# A nanobody interface on a Streptomyces HEPN domain protein

A tryptophan on a helix dominates the binding site on the target, the SAV-6107-like HEPN domain-containing protein from Streptomyces. A valine and a methionine extend it into a hydrophobic patch with charged residues at its edges, and a second part of the site lies where another helix ends in a loop.

The target sequence, which may be one domain of the protein: MITTQSHRRLNRAQIRTDLCKAVDAYVLIPPIHETARLIARLTRHLTGLIRLTERQAAACAPESVDRWMRLASLERARVALGKRPEPDAEGAADHALTLYWALFELIDYLRDPT

The starting binder, a nanobody (VHH): QVQLQESGGGLVQAGGSLRLSCAASGYDFGSISFAWYRQAPGKEREFVAAIDHASATKYADSVKGRFTISRDNAKNTVYLQMNSLKPEDTAVYYCAAILQIGGNTRWYWGQGTQVTVSS

In silico complex, binder last:
Amino acid sequence: MITTQSHRRLNRAQIRTDLCKAVDAYVLIPPIHETARLIARLTRHLTGLIRLTERQAAACAPESVDRWMRLASLERARVALGKRPEPDAEGAADHALTLYWALFELIDYLRDPT
Amino acid sequence: QVQLQESGGGLVQAGGSLRLSCAASGYDFGSISFAWYRQAPGKEREFVAAIDHASATKYADSVKGRFTISRDNAKNTVYLQMNSLKPEDTAVYYCAAILQIGGNTRWYWGQGTQVTVSS
């Protein structure tokens, strides 16, 4: 069941592409099935960034500002993940935007390759 | 890049209040986190308070309940309201701006402003 999860790769370009699609979903309110697929991808991205940010926070000194910044961002991101949208096209579009803001905040913790 | 200028320091009697200001320039203020640090003669620079872009705050235990950090994005300014001041609060107070750039934390510092609390 969970055989390959440990090596999930974060990709800045893929995340940014889906962030753009979340803005489009908010504006256009496409059919719910289309937005549901986008929400699934946004959720996977956000889960990956949460794990990355948790690892970074664990490596920071306990009372450091660096740790505090990460913990505050994580709290907001976990709230976003826990929301339950209304089960219609507008509710899905609203949820995509909720996930958009959480991702927008955490993506800056993703390290550039070199 | 980010330039910071503190002001509002001075001499005040114990129990009094001061309001420090820190004007920021050279970057988008809304995406920046800020902190206040202080340094007394012969001591290491120590953390006082921080505020992030979403206005969440953090305080050192020694100042909780007495000091309040806030920000005004329209003026690109961060403030430290200091009430119930004690002689041990005497220090040079430094404003810091903190950014995440490509996964790296960058710190920018002001020149400092002197706060002196007399008995």

Numbering is sequential along each chain and follows no antibody scheme. All structures and effects described here are computed, so each verdict rests on a prediction and not on a measurement.

In the starting design, the binder's CDR2 gathers A50, D52 and K58 around target W68. D52 also forms a salt bridge with target R76, and K58 another with target E63. Binder A54 rests against target R76, and binder H53 against target E105. Framework F47 and CDR3 W107 cover target V65. Also in CDR3, I98 meets target M69, Q100 lies against target Y109, and G102 and G103 form main-chain hydrogen bonds with target D112 and D108, respectively. Each mutant is made from the running best and compared with it.

## CDR2 and the flanking loops

The first mutant makes two CDR2 replacements, A to E at position 54 and K to V at position 58, and is expected to leave affinity about the same. E54 rests against target R76 as the alanine does, forming no salt bridge despite its charge. V58 keeps the contact with target W68 but gives up the bridge to E63, which seems dispensable in this combination. The starting design remains the running best.

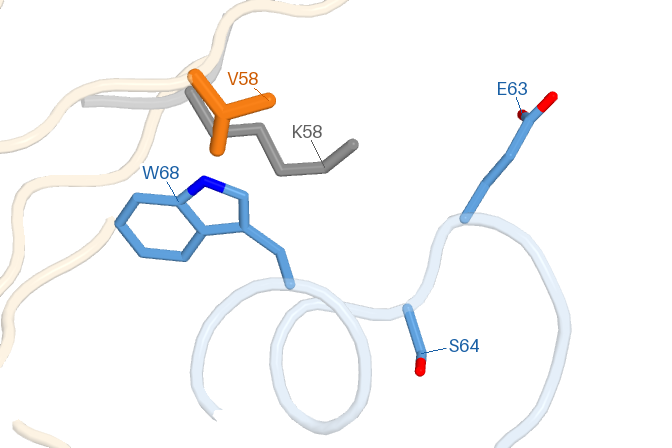
K to V at position 58 near target E63, S64 and W68, with the old side chain in gray, the new one in orange and target residues in blue. In every panel, a dashed line is a polar contact in that particular model; the text follows the consensus of the predictions, so the two can differ.

Combining S to D at position 33 in CDR1 with G to F at position 102 in CDR3 is expected to reduce affinity greatly. S33 only grazes target M69, while G102 bonds to the backbone of target D112. The mutant cannot be placed reliably on the target. A charge beside the methionine or a ring in a close backbone contact could each be responsible.

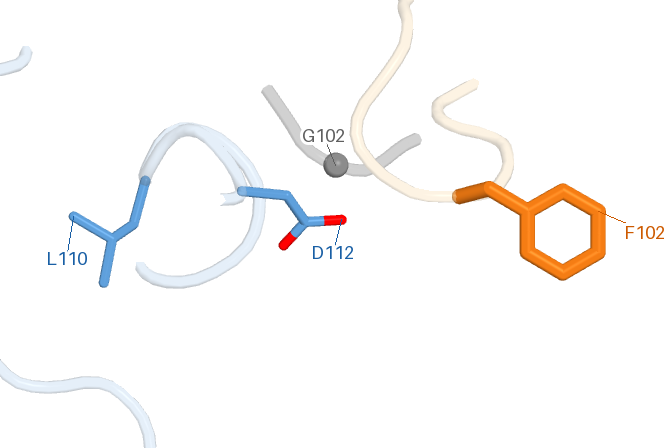
G to F at position 102, laid onto the earlier design's pose, with target L110 and D112.

The replacement of I to L at position 32, in CDR1, is expected to enhance affinity greatly. Neither residue makes a lasting contact with the target, yet binder Q100 and G102 each gain a hydrogen bond to the backbone of target D108. The effect appears indirect: moving the side-chain branch away from the backbone may alter the nanobody's internal packing and let CDR3 settle more favorably. This mutant becomes the running best.

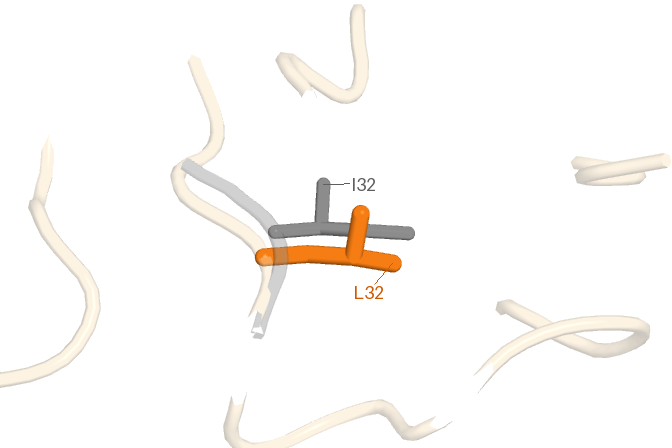
I to L at position 32, with no target residue close enough to be drawn.

## CDR3 and the end of the target helix

With T to V at position 57 in CDR2 and G to Y at position 103 in CDR3, a large reduction in affinity is expected. In the running best, T57 brushes target W68, and G103 forms main-chain hydrogen bonds with target D108 and L110. No dependable complex emerges for the mutant. A tyrosine probably cannot fit where the backbones approach so closely, although the two replacements are not separated.

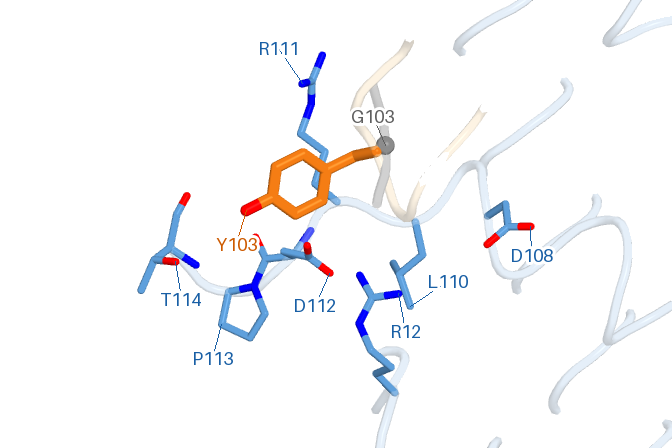
G to Y at position 103, laid onto the earlier design's pose, with target residues including D108, L110, R111 and D112.

Changing Q to Y at position 100 is expected to reduce affinity sharply. The glutamine lies against target D108 and Y109 and hydrogen bonds to the D108 backbone. The mutant's placement is uncertain, but a rigid, bulky ring is unlikely to reproduce the geometry of that flexible amide.

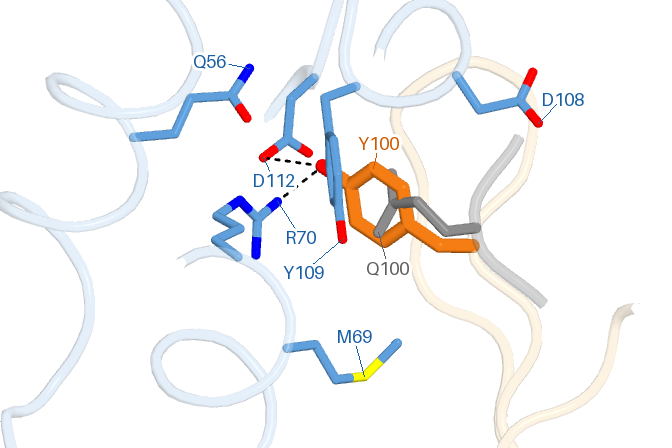
Q to Y at position 100, with target residues including M69, R70, D108 and Y109.

The replacement of Q to N at position 100 is expected to reduce affinity. Asparagine still touches target Y109 but loses both the packing and the hydrogen bond at D108. New contacts of binder S33 with target M69 and binder A50 with target V65 do not compensate. Since the amide is retained on a chain one carbon shorter, reach seems to matter here.

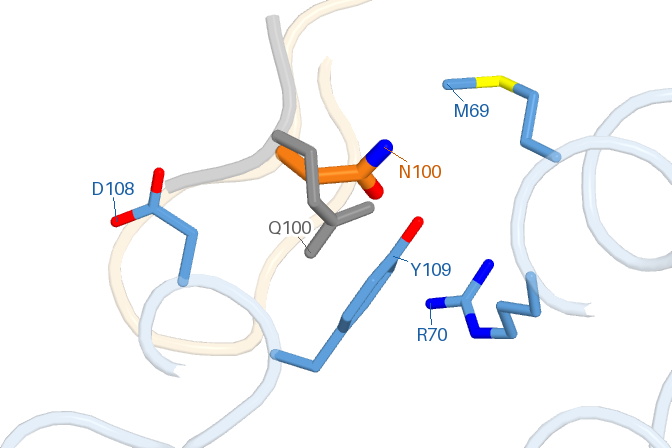
Q to N at position 100, with target M69, R70, D108 and Y109.

## The tryptophan patch and the target loop

A mutant carrying S to V at position 33 and D to I at position 52 is expected to reduce affinity greatly. The serine's contact with target M69 is marginal, whereas D52 both lies against target W68 and pairs with R76. No reliable binding mode is found. Removing the charge that faces R76 is a plausible cause, though the valine may contribute.

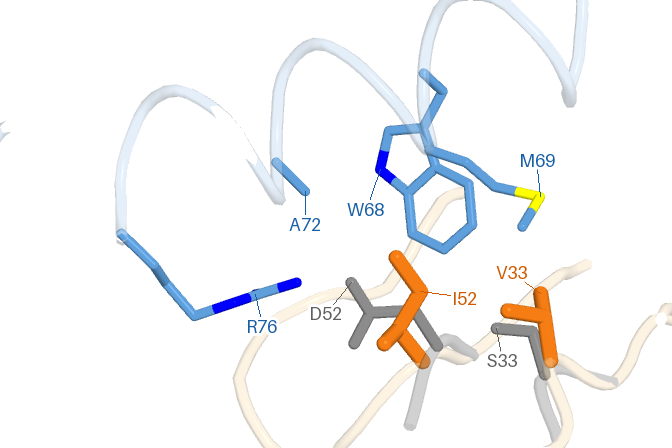
D to I at position 52 and S to V at position 33, laid onto the earlier design's pose, with target W68, M69, A72 and R76.

For A to I at position 56, in CDR2, the expected reduction in affinity is large. The alanine lightly touches target W68, A72 and R76, and the isoleucine mutant has no well-defined position on the target. Light contact need not mean spare room, and a branched side chain may hold CDR2 away from the helix.

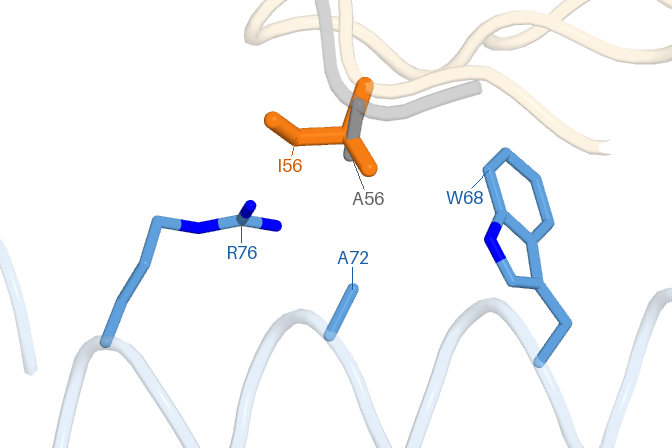
A to I at position 56, with target W68, A72 and R76.

In CDR3, G to V at position 102 is expected to reduce affinity. Glycine bonds to the backbones of both target D108 and D112, while valine keeps the first bond and merely rests against D112. Binder Q100 also loses its bond to D108, although binder S33 gains contact with target M69. The added side chain appears to disturb the alignment of the two backbones.

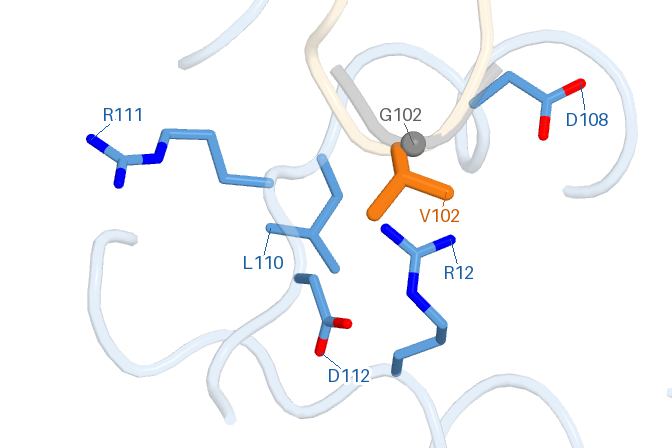
G to V at position 102, with target R12, D108, L110, R111 and D112.

Together, K to S at position 58 and I to W at position 98 are expected to reduce affinity. S58 stays against target W68 but loses the lysine's salt bridge and its hydrogen bond to the backbone of E63. W98 spreads from target M69 onto V65 and W68, and binder N104 gains a hydrogen bond to target R111. However, binder Q100 and G102 lose their bonds to target D108, as does G103 to target L110. The indole may buy hydrophobic contact by displacing CDR3, though its effect is not isolated.

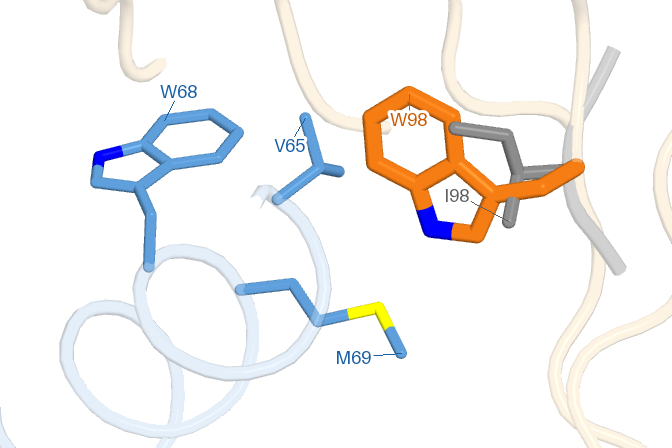
I to W at position 98, with target V65, W68 and M69.

On its own, D to W at position 52 is expected to reduce affinity severely. It removes the aspartate that contacts target W68 and bridges to R76, and the resulting complex is too uncertain to interpret. The lost charge, the added bulk or both could explain this.

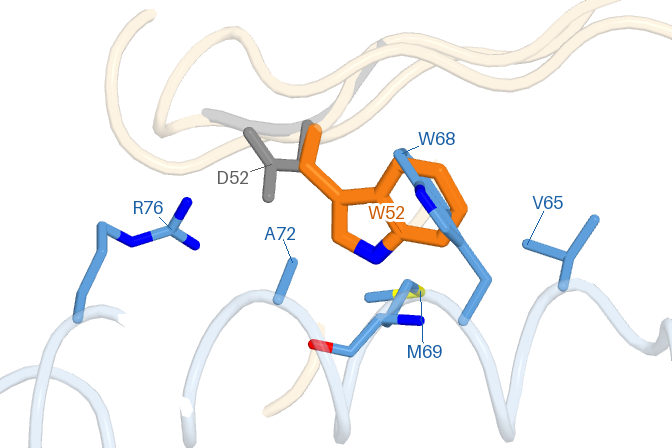
D to W at position 52, laid onto the earlier design's pose, with target residues including W68, A72 and R76.

## CDR1, the methionine and the acidic edges

Pairing S to R at position 31 with K to S at position 58 is expected to enhance affinity. In CDR1, S31 has no stable partner, whereas R31 reaches target D108 and forms a salt bridge. S58 again keeps target W68 and gives up E63. The new bridge is the likelier source of the gain, since position 58 only loses interactions, but neither replacement is tested alone. Both pass into the running best.

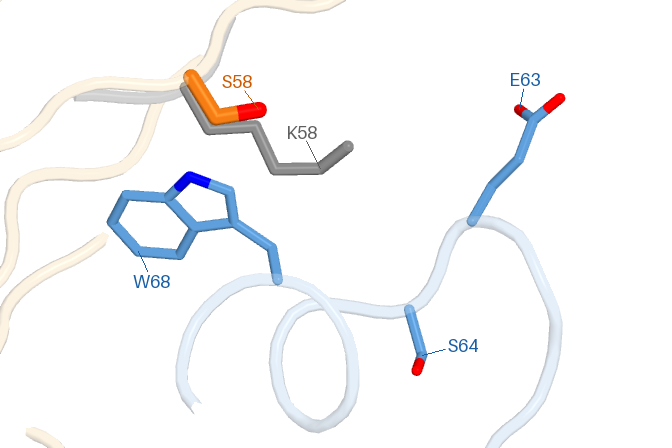
K to S at position 58, with target E63, S64 and W68.

The next mutant, S to N at position 33 with S to K at position 58, is expected to enhance affinity further. N33 lies against target M69, as the serine does in the running best, and the restored lysine recovers the salt bridge to target E63 while touching W68. Engaging E63 and D108 at once may explain the gain, although asparagine could share the credit. This mutant becomes the running best.

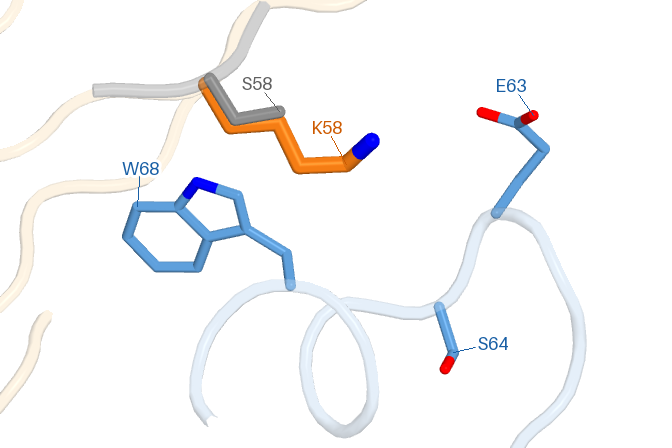
S to K at position 58, with target E63, S64 and W68.

When R to G at position 31 accompanies I to L at position 98, affinity is expected to be greatly reduced. G31 makes no lasting contact, so the salt bridge to target D108 disappears. L98 still meets target M69, but binder Q100 loses its bond to the D108 backbone, and a new hydrogen bond from binder T105 to target D66 does not make up for it. A looser hold on D108 is a reasonable explanation, to which either replacement may contribute.

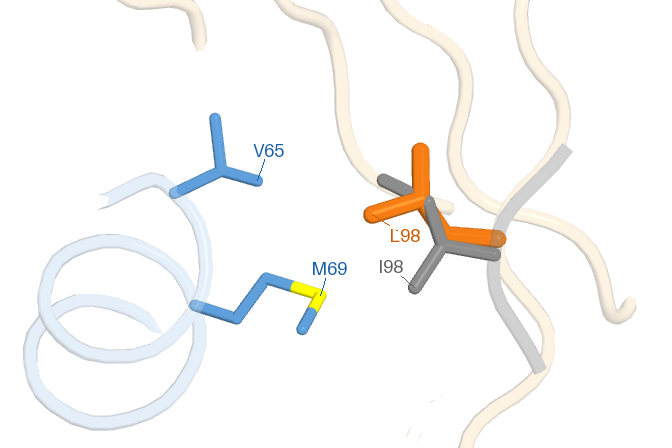
I to L at position 98, with target V65 and M69.

## The contact faces of CDR3 and CDR2

Introducing T to I at position 57 and G to V at position 103 is expected to reduce affinity greatly. T57 only skims target W68, while G103 bonds to the backbones of target D108 and L110. The mutant cannot be positioned with confidence. As with tyrosine, crowding at position 103 is suspected, but position 57 again changes with it.

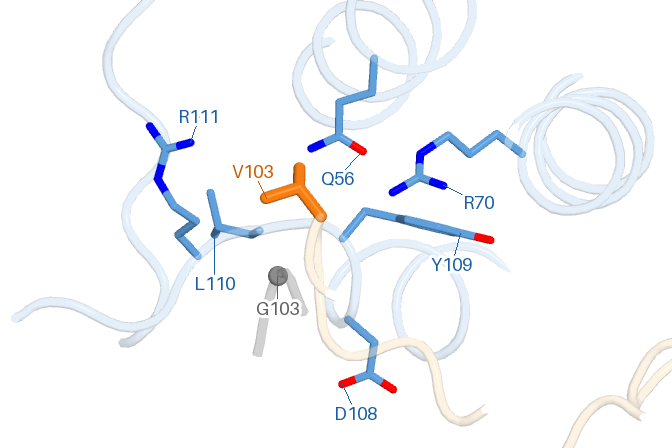
G to V at position 103, laid onto the earlier design's pose, with target residues including D108, Y109, L110 and R111.

The replacement of A to G at position 56 is expected to reduce affinity. Of the alanine's faint contacts with target W68, A72 and R76, only the one with W68 remains. Taken with the isoleucine mutant, this suggests that a methyl group suits the space, and glycine may also loosen the loop.

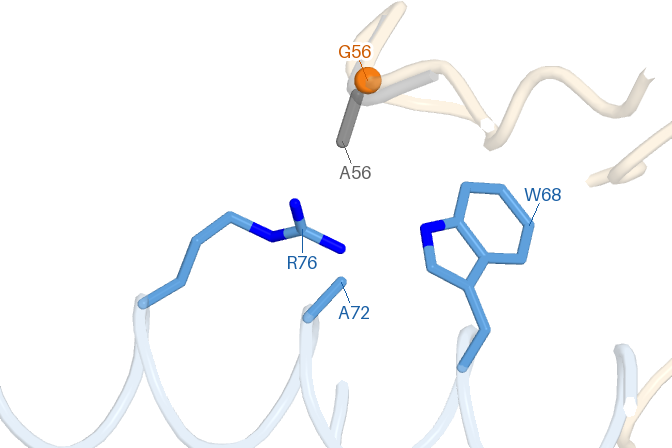
A to G at position 56, with target W68, A72 and R76.

Made alone, G to L at position 103 is expected to reduce affinity sharply. The main-chain bonds to target D108 and L110 vanish, and the leucine lies against target Q56 instead. Binder Q100 loses its packing and hydrogen bond at D108, and binder G102 its bond to target D112. A side chain here is thus enough to disrupt the modelled CDR3 network, consistent with both paired mutants.

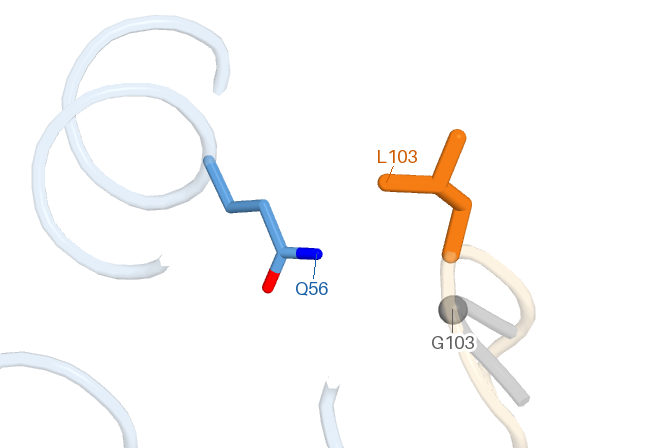
G to L at position 103, with the old binder laid onto the new pose beside target Q56.

Exchanging D to E at position 52 and K to R at position 58 is expected to reduce affinity greatly. The original residues flank target W68 and bridge to R76 and E63, respectively, while the mutant yields no trustworthy arrangement. Both charges are conserved, so side-chain length or shape probably matters at one or both positions.

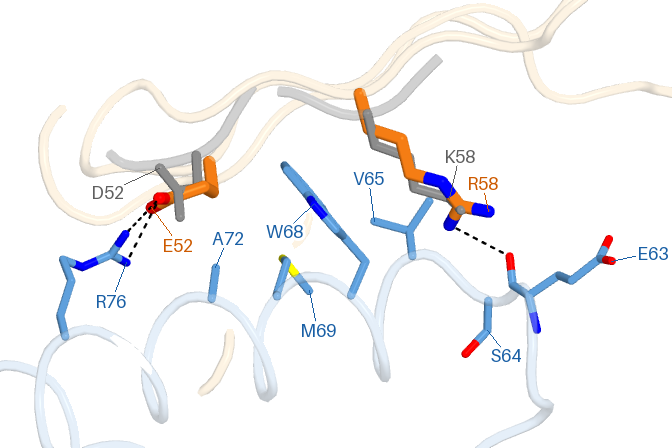
D to E at position 52 and K to R at position 58, with target residues including E63, W68 and R76.

## The interface as a whole

The best design overall carries S to R at position 31, I to L at position 32 and S to N at position 33, with the original lysine at position 58. Its interface is predicted with confidence, and its expected affinity is far above that of the start.

Its sequence: QVQLQESGGGLVQAGGSLRLSCAASGYDFGRLNFAWYRQAPGKEREFVAAIDHASATKYADSVKGRFTISRDNAKNTVYLQMNSLKPEDTAVYYCAAILQIGGNTRWYWGQGTQVTVSS

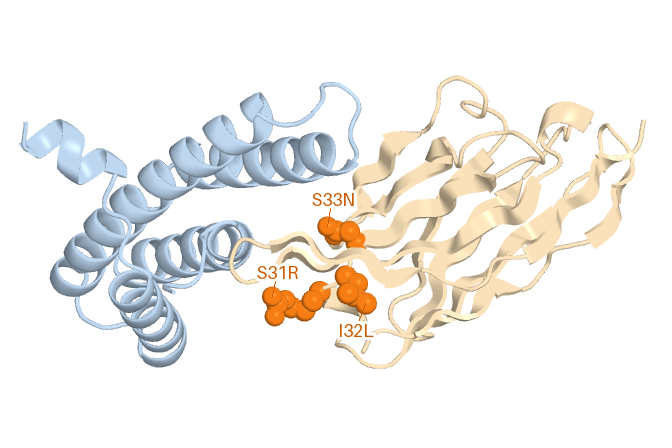
The whole final complex, with the target in pale blue, the binder in pale orange and the side chains that differ from the start as orange spheres.

The predictions favor a binder that covers the target's hydrophobic patch, with A50 against W68, F47 and W107 against V65, and I98 and N33 against M69. Around it they favor complementary charges: a short acid at binder position 52 for target R76, arginine at 31 for target D108 and, less critically, lysine at 58 for target E63. Binder H53 adds a hydrogen bond to target E105.

At the end of the target helix, the predictions favor hydrogen bonds to the backbone of D108, L110 and D112. These call for glutamine at binder position 100 and glycines at 102 and 103, apparently supported from within by leucine at 32. The changes to avoid are side chains on those glycines, a shorter or aromatic residue at 100, a bulky uncharged one at 52, and a residue much larger or smaller than alanine at 56.